The target is a PDZ domain-containing protein from Acidobacteriota, possibly a single domain of it.

Target sequence: MAPGTEVTLTILRDNREQKIKLSLGEFTAENTKTGEQSEAGPNAGGAGKLGVTVEPLTPEIASELNLRPGTQGVVIDSVDPAGPAAAAGIQRADVIQEVNRQPVRSSTDLRGAIDKSGNKPALLLINRRGETSFVTVRPQQ

Starting nanobody, numbered sequentially along the chain: QVQLVESGGGLVQAGGSLRLSCAASGFSFRRAIIAWYRQAPGKEREWVAAIDLAGGSTKYADSVKGRFTISRDNAKNTVYLQMNSLKPEDTAVYYCYVRSYLDYWGQGTQVTVSA

Here is the predicted structure of the unmutated complex.
């Protein structure tokens, strides 16, 4: 993002959505200055093919997201807006609990499950702030 | 649950100093972005300063550069805004904002700078 770029966030306050201008463009741009990265690094292959990055779901993160104690999975840290997860409505803070009905607890588990799907749609069990649903995502390349 | 508690506001004469605190809990403190915003009466809320807790990087609005310093104490899960050389135009309600996996706002603390 260019320096000084404002972004609008939708927040919930007093049971209403509010839009707040957030002037973090210089800050955010320095942290992501190459734009969309290739699939290299710890999320290559698996999460990268879905257009997301993930982290392990720790008890601290689960508490923030109001998940049941003992919930297992990987939490989505970022979503490529041009990627297949975004197209399927997946958002930051969603938790992937299963892929093709197999539990995932790490980026390695996710990679293995996505590799088995190949070019076919993957069935994800998504937990969004305590509510689960199935979402189909076709991995890219 | 996430909780944010601001403190340190008050009345101060121009040229004086105040230190605001934002005590935060219920989220992963190490990865959040914490920011201060302010809102003067009749005006829109504006960004003041931010700290990215992952790396400790800080940024400031031009209007406060050189006068305000944002800092953190990870042991206390607290972020501070040191405000020096205060001007009447700095009068506003100051809000702590946290961007973790979700976004959170504090209730605000009033800062009043008299001429």
């Amino acid at each position: 993002m260019a320096p000084g770029t404002e972004v609008t966030l939708t927040i919930l306050r007093d049971n209403r959505e509010q839009k707040i201008k957030l002037s973090l463009g210089e800050f955010t741009a320095e942290n992501t200055k190459t734009g969309e990265q290739s699939e290299a690094g710890p999320n290559a292959g698996g999460a990268g093919k879905l257009g997301v990055t993930v982290e392990p779901l720790t008890p601290e993160i689960a508490s923030e997201l109001n998940l049941r104690p003992g919930t297992q999975g990987v939490v989505i840290d970022s979503v490529d807006p041009a990627g297949p997860a975004a197209a399927a409505g997946i958002q930051r803070a969603d938790v992937i609990q299963e892929v093709n009905r197999q539990p995932v607890r790490s980026s390695t588990d996710l990679r293995g499950a996505i590799d088995k799907s190949g070019n076919k749609p993957a069935l994800l069990l998504i937990n969004r702030r305590g509510e689960t649903s199935f979402v189909t995502v076709r991995p890219q390349q | 649950q996430v909780q944010l508690v601001e403190s340190g506001g008050g009345l101060v004469q121009a040229g004086g100093s105040l230190r605001l605190s934002c005590a935060a809990s219920g989220f992963s403190f190490r990865r959040a972005i914490i920011a201060w915003y302010r809102q003067a009466p009749g005006k829109e809320r504006e960004w003041v300063a931010a700290i990215d807790l992952a790396g400790g990087s800080t940024k400031y609005a031009d209007s406060v550069k050189g006068r305000f310093t944002i800092s953190r104490d990870n042991a206390k899960n607290t972020v501070y805004l040191q405000m020096n050389s205060l001007k009447p135009e700095d009068t506003a309600v100051y809000y702590c904002y946290v961007r973790s996996y979700l976004d959170y706002w504090g209730q605000g603390t009033q800062v009043t700078v008299s001429a």

All structures and effects on binding described here come from computation, not from experiment.

The first step, S100E, is predicted to weaken binding. In CDR3 of the starting design, the parent for now, Ser100 hydrogen-bonds to target Glu64 and, through the backbone, to target Arg92. The mutant cannot be placed reliably, plausibly because a longer, negative side chain is unwelcome beside Glu64.

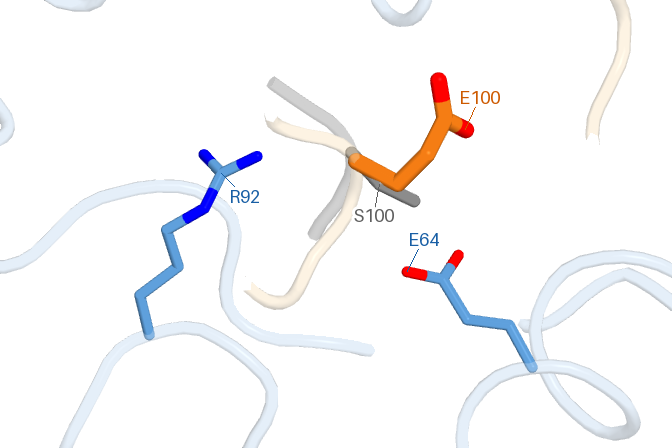
S100E near target Glu64 and Arg92, with the old side chain gray, the new one orange and target residues blue. These views use one predicted model apiece and draw its polar contacts as dashes; the text follows the consensus of the predictions, so the two can differ.

R99D+Y101W leaves predicted binding about the same. CDR3 position 99 has no lasting contact as either residue. Tyr101 lies against target Ile61, Val75, Asp77, Arg92 and Ala93, with a hydrogen bond to Asp77 and a backbone bond to Glu64. Tryptophan gives up the Asp77 bond but extends the packing to Glu55 and Glu64 and adds a backbone bond to Arg92. The nanobody also shifts off target Leu22, which may offset these gains.

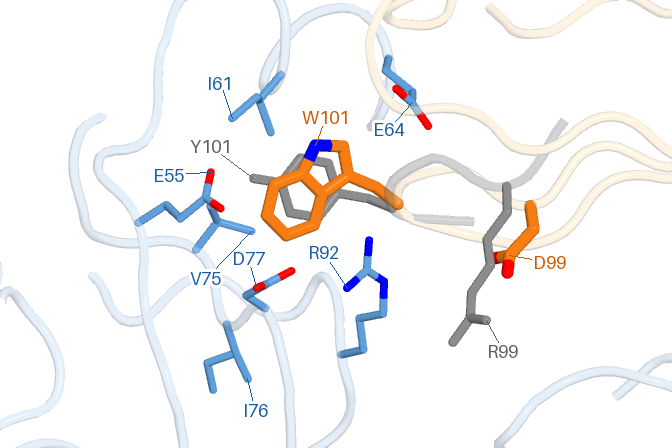
R99D+Y101W, with target Glu55, Ile61, Glu64, Val75, Asp77 and Arg92.

With I51T, predicted binding is again essentially unchanged. Neither side chain at this CDR2 position engages the target. A shift in pose separates binder Tyr37 and Tyr97 from target Leu22, and binder Phe27 from Glu64, suggesting that these contacts are dispensable.

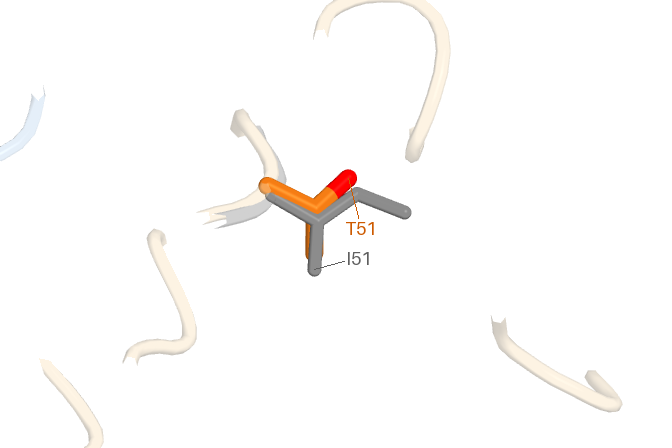
I51T, with the old binder laid onto the new pose and no target residue near enough to draw.

T58S+Y101L yields neither a better nor a poorer predicted binder. Thr58 in CDR2 only grazes target Phe27, and serine makes no stable contact. Leu101 loses the bond to Asp77 but keeps the backbone bond to Glu64 and rests on target Ile61, Leu65 and Val75. An aliphatic side chain can apparently serve this hydrophobic patch.

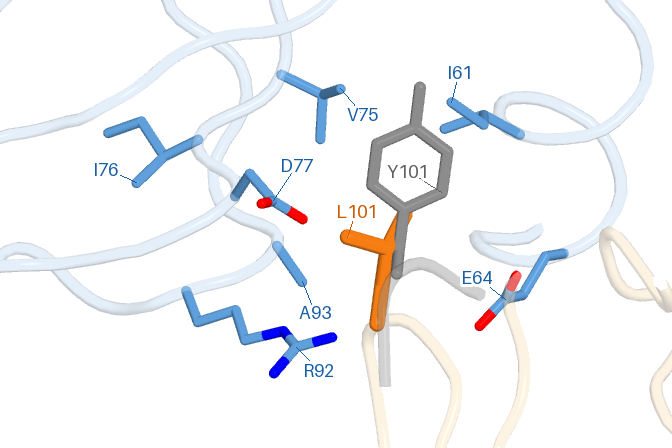
Y101L, with target Ile61, Glu64, Val75, Asp77 and Ala93.

S57R+L102I makes little difference to predicted binding. In CDR2, position 57 trades packing on target Phe27 for a salt bridge to target Glu30. In CDR3, Ile102 retains the backbone bond to Glu64 but loses leucine's contacts with target Leu65 and Arg129. The changes may cancel, or both may be minor.

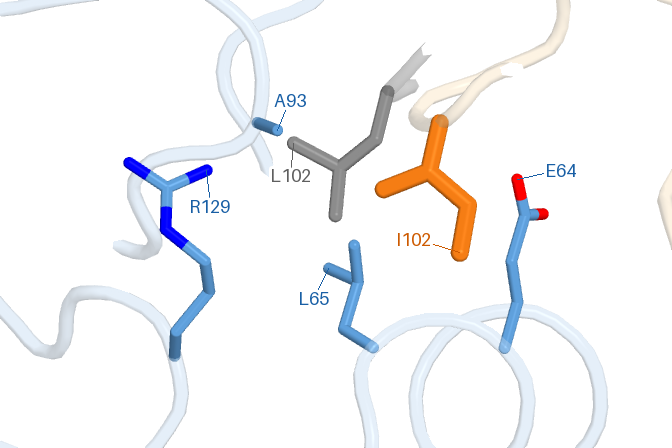
L102I, with target Glu64, Leu65, Ala93 and Arg129.

R31K+Y101E is predicted to weaken binding severely, and no dependable pose emerges. The parent's Arg31, in CDR1, forms a salt bridge with target Asp77, which lysine could in principle preserve. The likelier liability is Glu101, which would bring a charge into a hydrophobic site flanked by acids, although the two mutations are not tested separately.

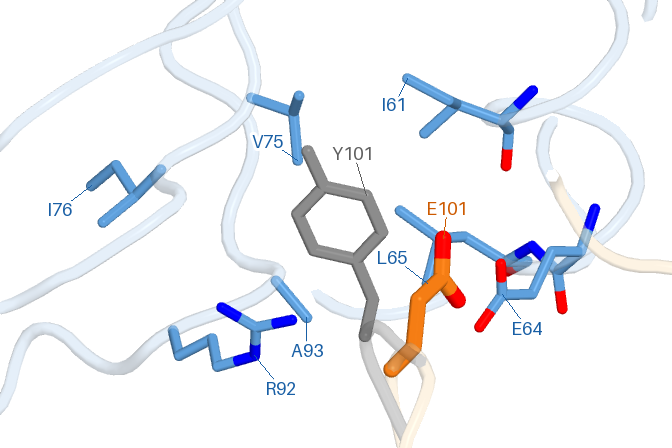
Y101E laid onto the parent's pose, with target Ile61, Glu64, Leu65 and Val75.

Predicted binding holds steady with G26K+F27W+Y97L. In CDR1, Lys26 finds no regular partner, and Trp27 leans on target Glu64 as phenylalanine does. At the base of CDR3, Tyr97 packs against target Leu9 and Leu22, whereas leucine only brushes Ile20 and Leu24. That aromatic contact seems inessential.

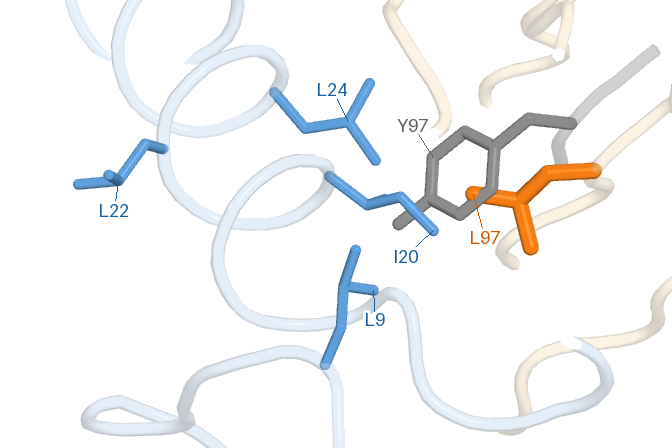
Y97L, with target Leu9, Ile20, Leu22 and Leu24.

R31S+S100H+Y101N gives a far poorer predicted binder, with no trustworthy pose. Serine cannot replace Arg31's salt bridge to target Asp77, histidine adds bulk beside Glu64, and asparagine offers little nonpolar surface to Ile61 and Val75. Any of these could contribute.

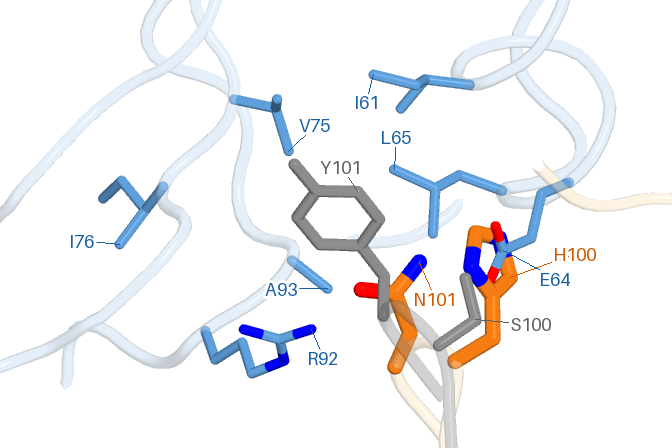
S100H and Y101N laid onto the parent's pose, with target Ile61, Glu64, Val75 and Arg92.

L102G is predicted to strengthen binding, and the mutant becomes the parent. Glycine keeps the backbone bond to target Glu64 while surrendering leucine's packing on Leu65 and Arg129. The pose adjusts, and binder Tyr101 now reaches Leu65. Isoleucine lost the same packing with no net benefit, so the gain may come from the room or backbone freedom that glycine provides.

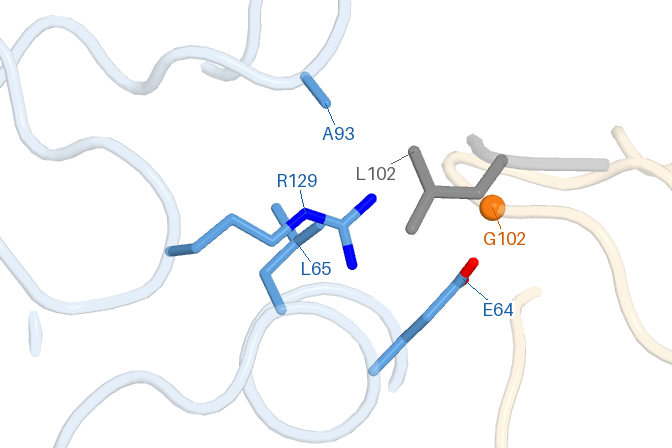
L102G, with target Glu64, Leu65, Ala93 and Arg129.

Against this new parent, D52P+S57D+Y104F is a poorer predicted binder. Asp52 in CDR2 packs on target Phe27 and hydrogen-bonds to target Asn31; proline meets Leu24 instead. Position 57 remains marginal. Phe104 in CDR3 still rests against Glu64 but lacks the hydroxyl that bonded to it. The two lost hydrogen bonds may outweigh new CDR1 contacts in the shifted pose.

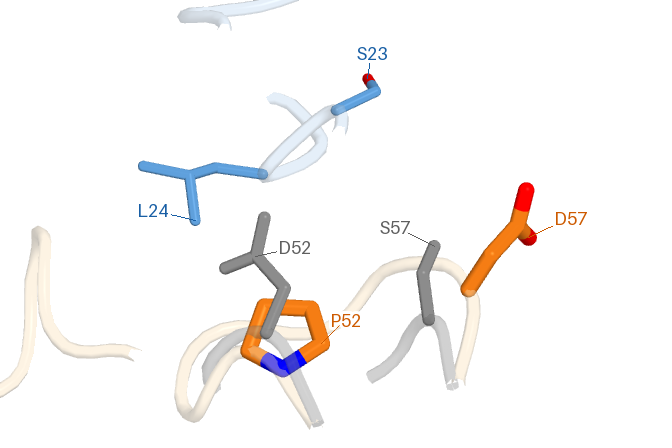
D52P and S57D, with the old binder laid onto the new pose, near target Ser23 and Leu24.

I33V+D52Y+S57R is also predicted to weaken binding. In the parent, Ile33 of CDR1 covers target Leu24 and Phe27, while Asp52 holds Phe27 and Asn31. After the nanobody shifts, none of the three new residues maintains a contact. Shrinking one side chain and enlarging another probably spoils the fit around target Phe27.

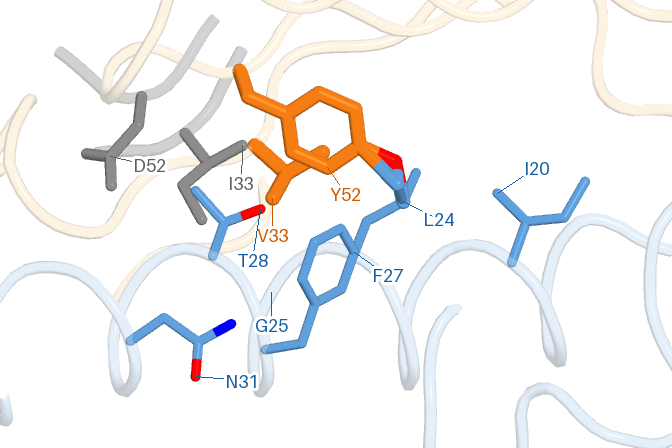
I33V and D52Y, with target Leu24, Phe27, Thr28 and Asn31.

F27Y+F29Y+S57R produces a better predicted binder and is carried forward. Binder position 27 stays peripheral, but Tyr29 in CDR1 packs against target Asp77 and Arg92, where phenylalanine had no steady partner. Arg57 forms a salt bridge with target Glu30 and hydrogen bonds with Asn31 and Thr34. Binder Ser28 also settles against target Glu60 and Glu64. Credit belongs to the combination, since Arg57 has already appeared twice without an overall gain.

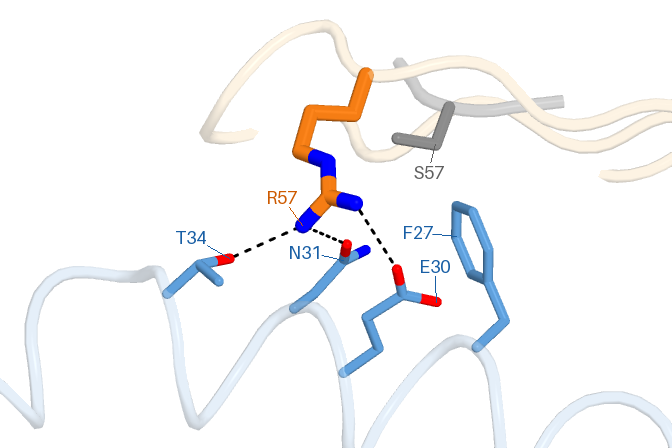
S57R, with target Phe27, Glu30, Asn31 and Thr34.

Next, S28G+S100T+D103Y is predicted to weaken binding. Ser28 packs on target Glu60 and Ile61 and bonds to Glu64 through both backbone and side chain, whereas glycine only skims this helix. Thr100 preserves serine's bonds. In CDR3, Tyr103 still touches target Lys21 but cannot form aspartate's salt bridge. The polar losses at 28 and 103 are plausible causes.

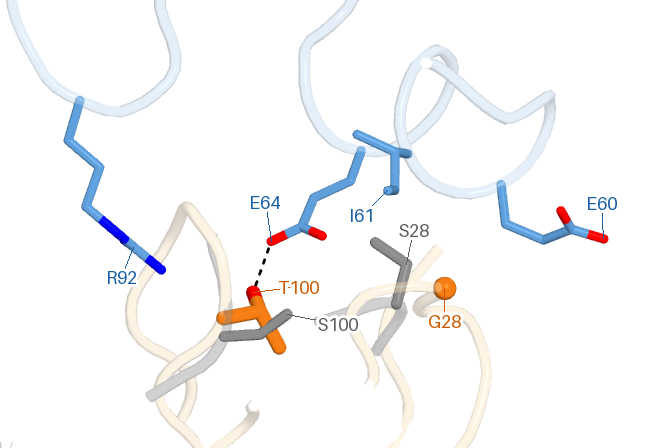
S28G and S100T, with target Glu60, Ile61, Glu64 and Arg92.

A poorer predicted binder also results from R31I+R57S. Ser57 forfeits arginine's network with target Glu30, Asn31 and Thr34. Binder Arg31 has only glancing contacts in this parent, and its replacement lands on target Arg13 in a different binding pose. With the whole arrangement altered, neither mutation can be singled out.

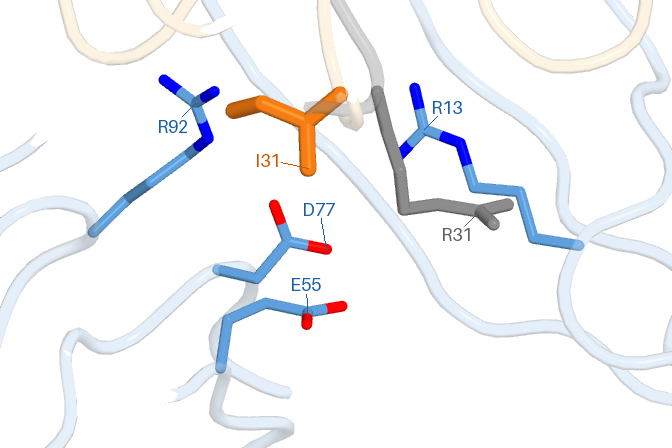
R31I, with the old binder laid onto the new pose, and target Arg13, Glu55, Asp77 and Arg92.

G26D+Y29W+R99I is predicted to weaken binding sharply. Asp26 has no stable partner, Trp29 loses tyrosine's packing on target Asp77 and Arg92, and binder Ser28 loses its bonds to Glu64. Ile99 removes a positive charge near target Arg92 but only brushes Leu24. Disruption of CDR1 seems to outweigh any relief of repulsion.

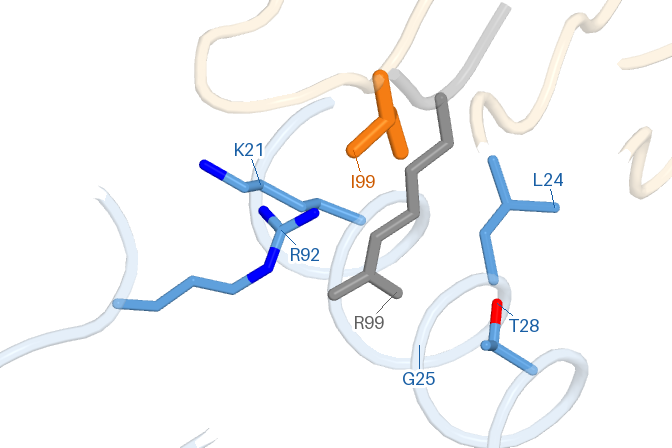
R99I, with target Lys21, Leu24, Thr28 and Arg92.

Y101F+D103N makes a poorer predicted binder. Phe101 stays on target Ile61, Val75 and Ala93 but loses the hydrogen bond to Asp77, and neutral Asn103 lets go of target Lys21. Leucine and tryptophan at 101 were tolerated without that hydrogen bond, so suspicion falls more on the missing salt bridge, though neither mutation is isolated.

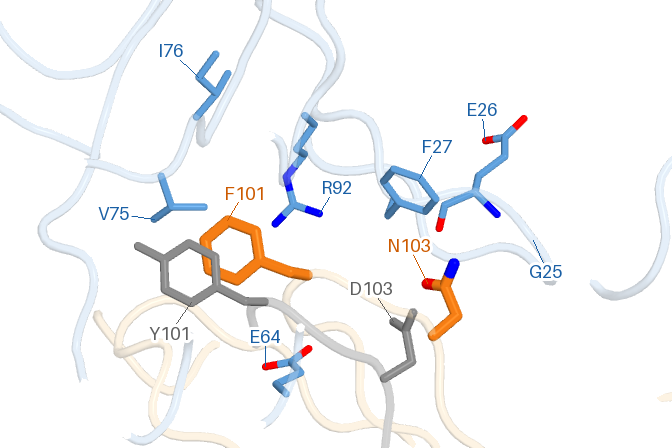
Y101F and D103N, with target Phe27, Glu64, Val75 and Arg92.

R30K+Y101W is predicted to strengthen binding and supplies the new parent. Lys30 in CDR1 drops arginine's salt bridge to target Glu55. Trp101 gives up Leu65 and the Asp77 bond, but spreads onto Glu55 and Arg92 and adds a backbone bond to Arg92. Binder Tyr29 now bonds to Asp77, Tyr104 to Arg129, and framework Glu44 pairs with target Arg16. The broad indole plausibly helps, but its earlier neutral showing with R99D suggests that context matters.

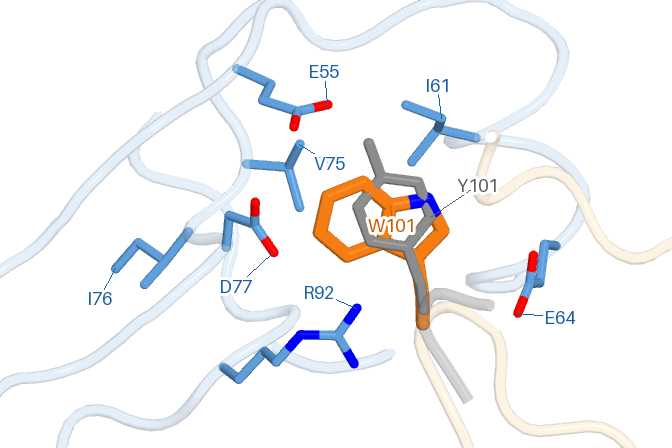
Y101W, with target Glu55, Ile61, Glu64, Val75, Asp77 and Arg92.

S28T+R57S+W101Y yields a much poorer predicted binder and is set aside. Thr28 keeps all of serine's contacts, while Ser57 loses the packing that arginine now makes on target Phe27. Tyr101 bonds to target Glu55 but no longer packs against Asp77 or Arg92. The pose shifts, parting binder Glu44 from Arg16 and Tyr37 from Ile20. These scattered losses may add up, though they do not clearly explain so large a drop.

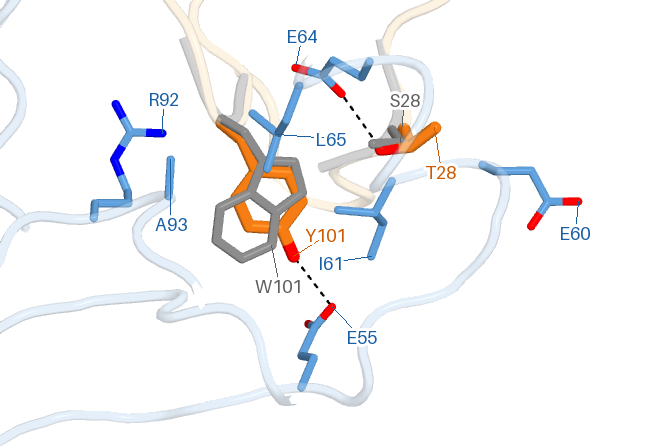
S28T and W101Y, with the old binder laid onto the new pose, and target Glu55, Glu60, Ile61, Glu64 and Arg92.

The best design overall carries F27Y+F29Y+R30K+S57R+Y101W+L102G. It is a far better predicted binder than the starting nanobody, and its interface is modelled with confidence.

Final sequence: QVQLVESGGGLVQAGGSLRLSCAASGYSYKRAIIAWYRQAPGKEREWVAAIDLAGGRTKYADSVKGRFTISRDNAKNTVYLQMNSLKPEDTAVYYCYVRSWGDYWGQGTQVTVSA

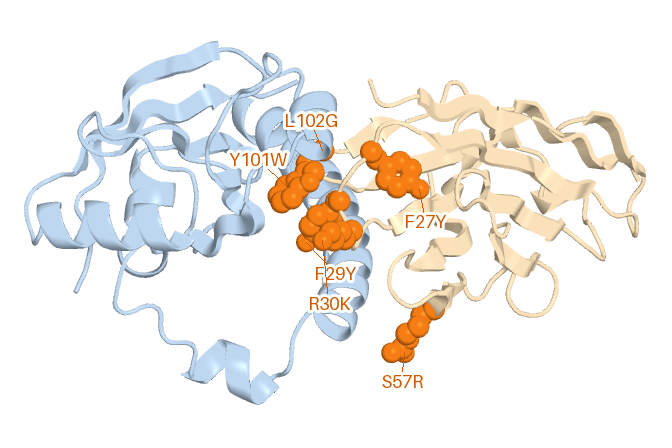
The final complex, with the target pale blue, the binder pale orange and side chains that differ from the start as orange spheres.

For this target, the predictions favor a large hydrophobic side chain at binder position 101, tryptophan in the best design, covering target Ile61, Val75 and Ala93, with glycine beside it at 102. Target Glu64 is the polar hub, accepting hydrogen bonds from binder Ser28, Ser100 and Tyr104 and from the CDR3 backbone. Around it, binder Tyr29 bonds to Asp77, Arg31 pairs with Glu55 and Asp77, and Asp103 pairs with Lys21. A second patch, around target Phe27, suits the binder's Ile33, Asp52 and Arg57. Positions 51, 58 and 97 appear more forgiving.

The predictions disfavor glutamate at 100 and, on evidence from combined mutations, acidic or small polar residues at 101, loss of the charge at 103, and replacement of Arg31 or Asp52. Extra bulk is no general remedy: tryptophan appears in the best design at 101, but at 29 it loses the contacts that tyrosine makes.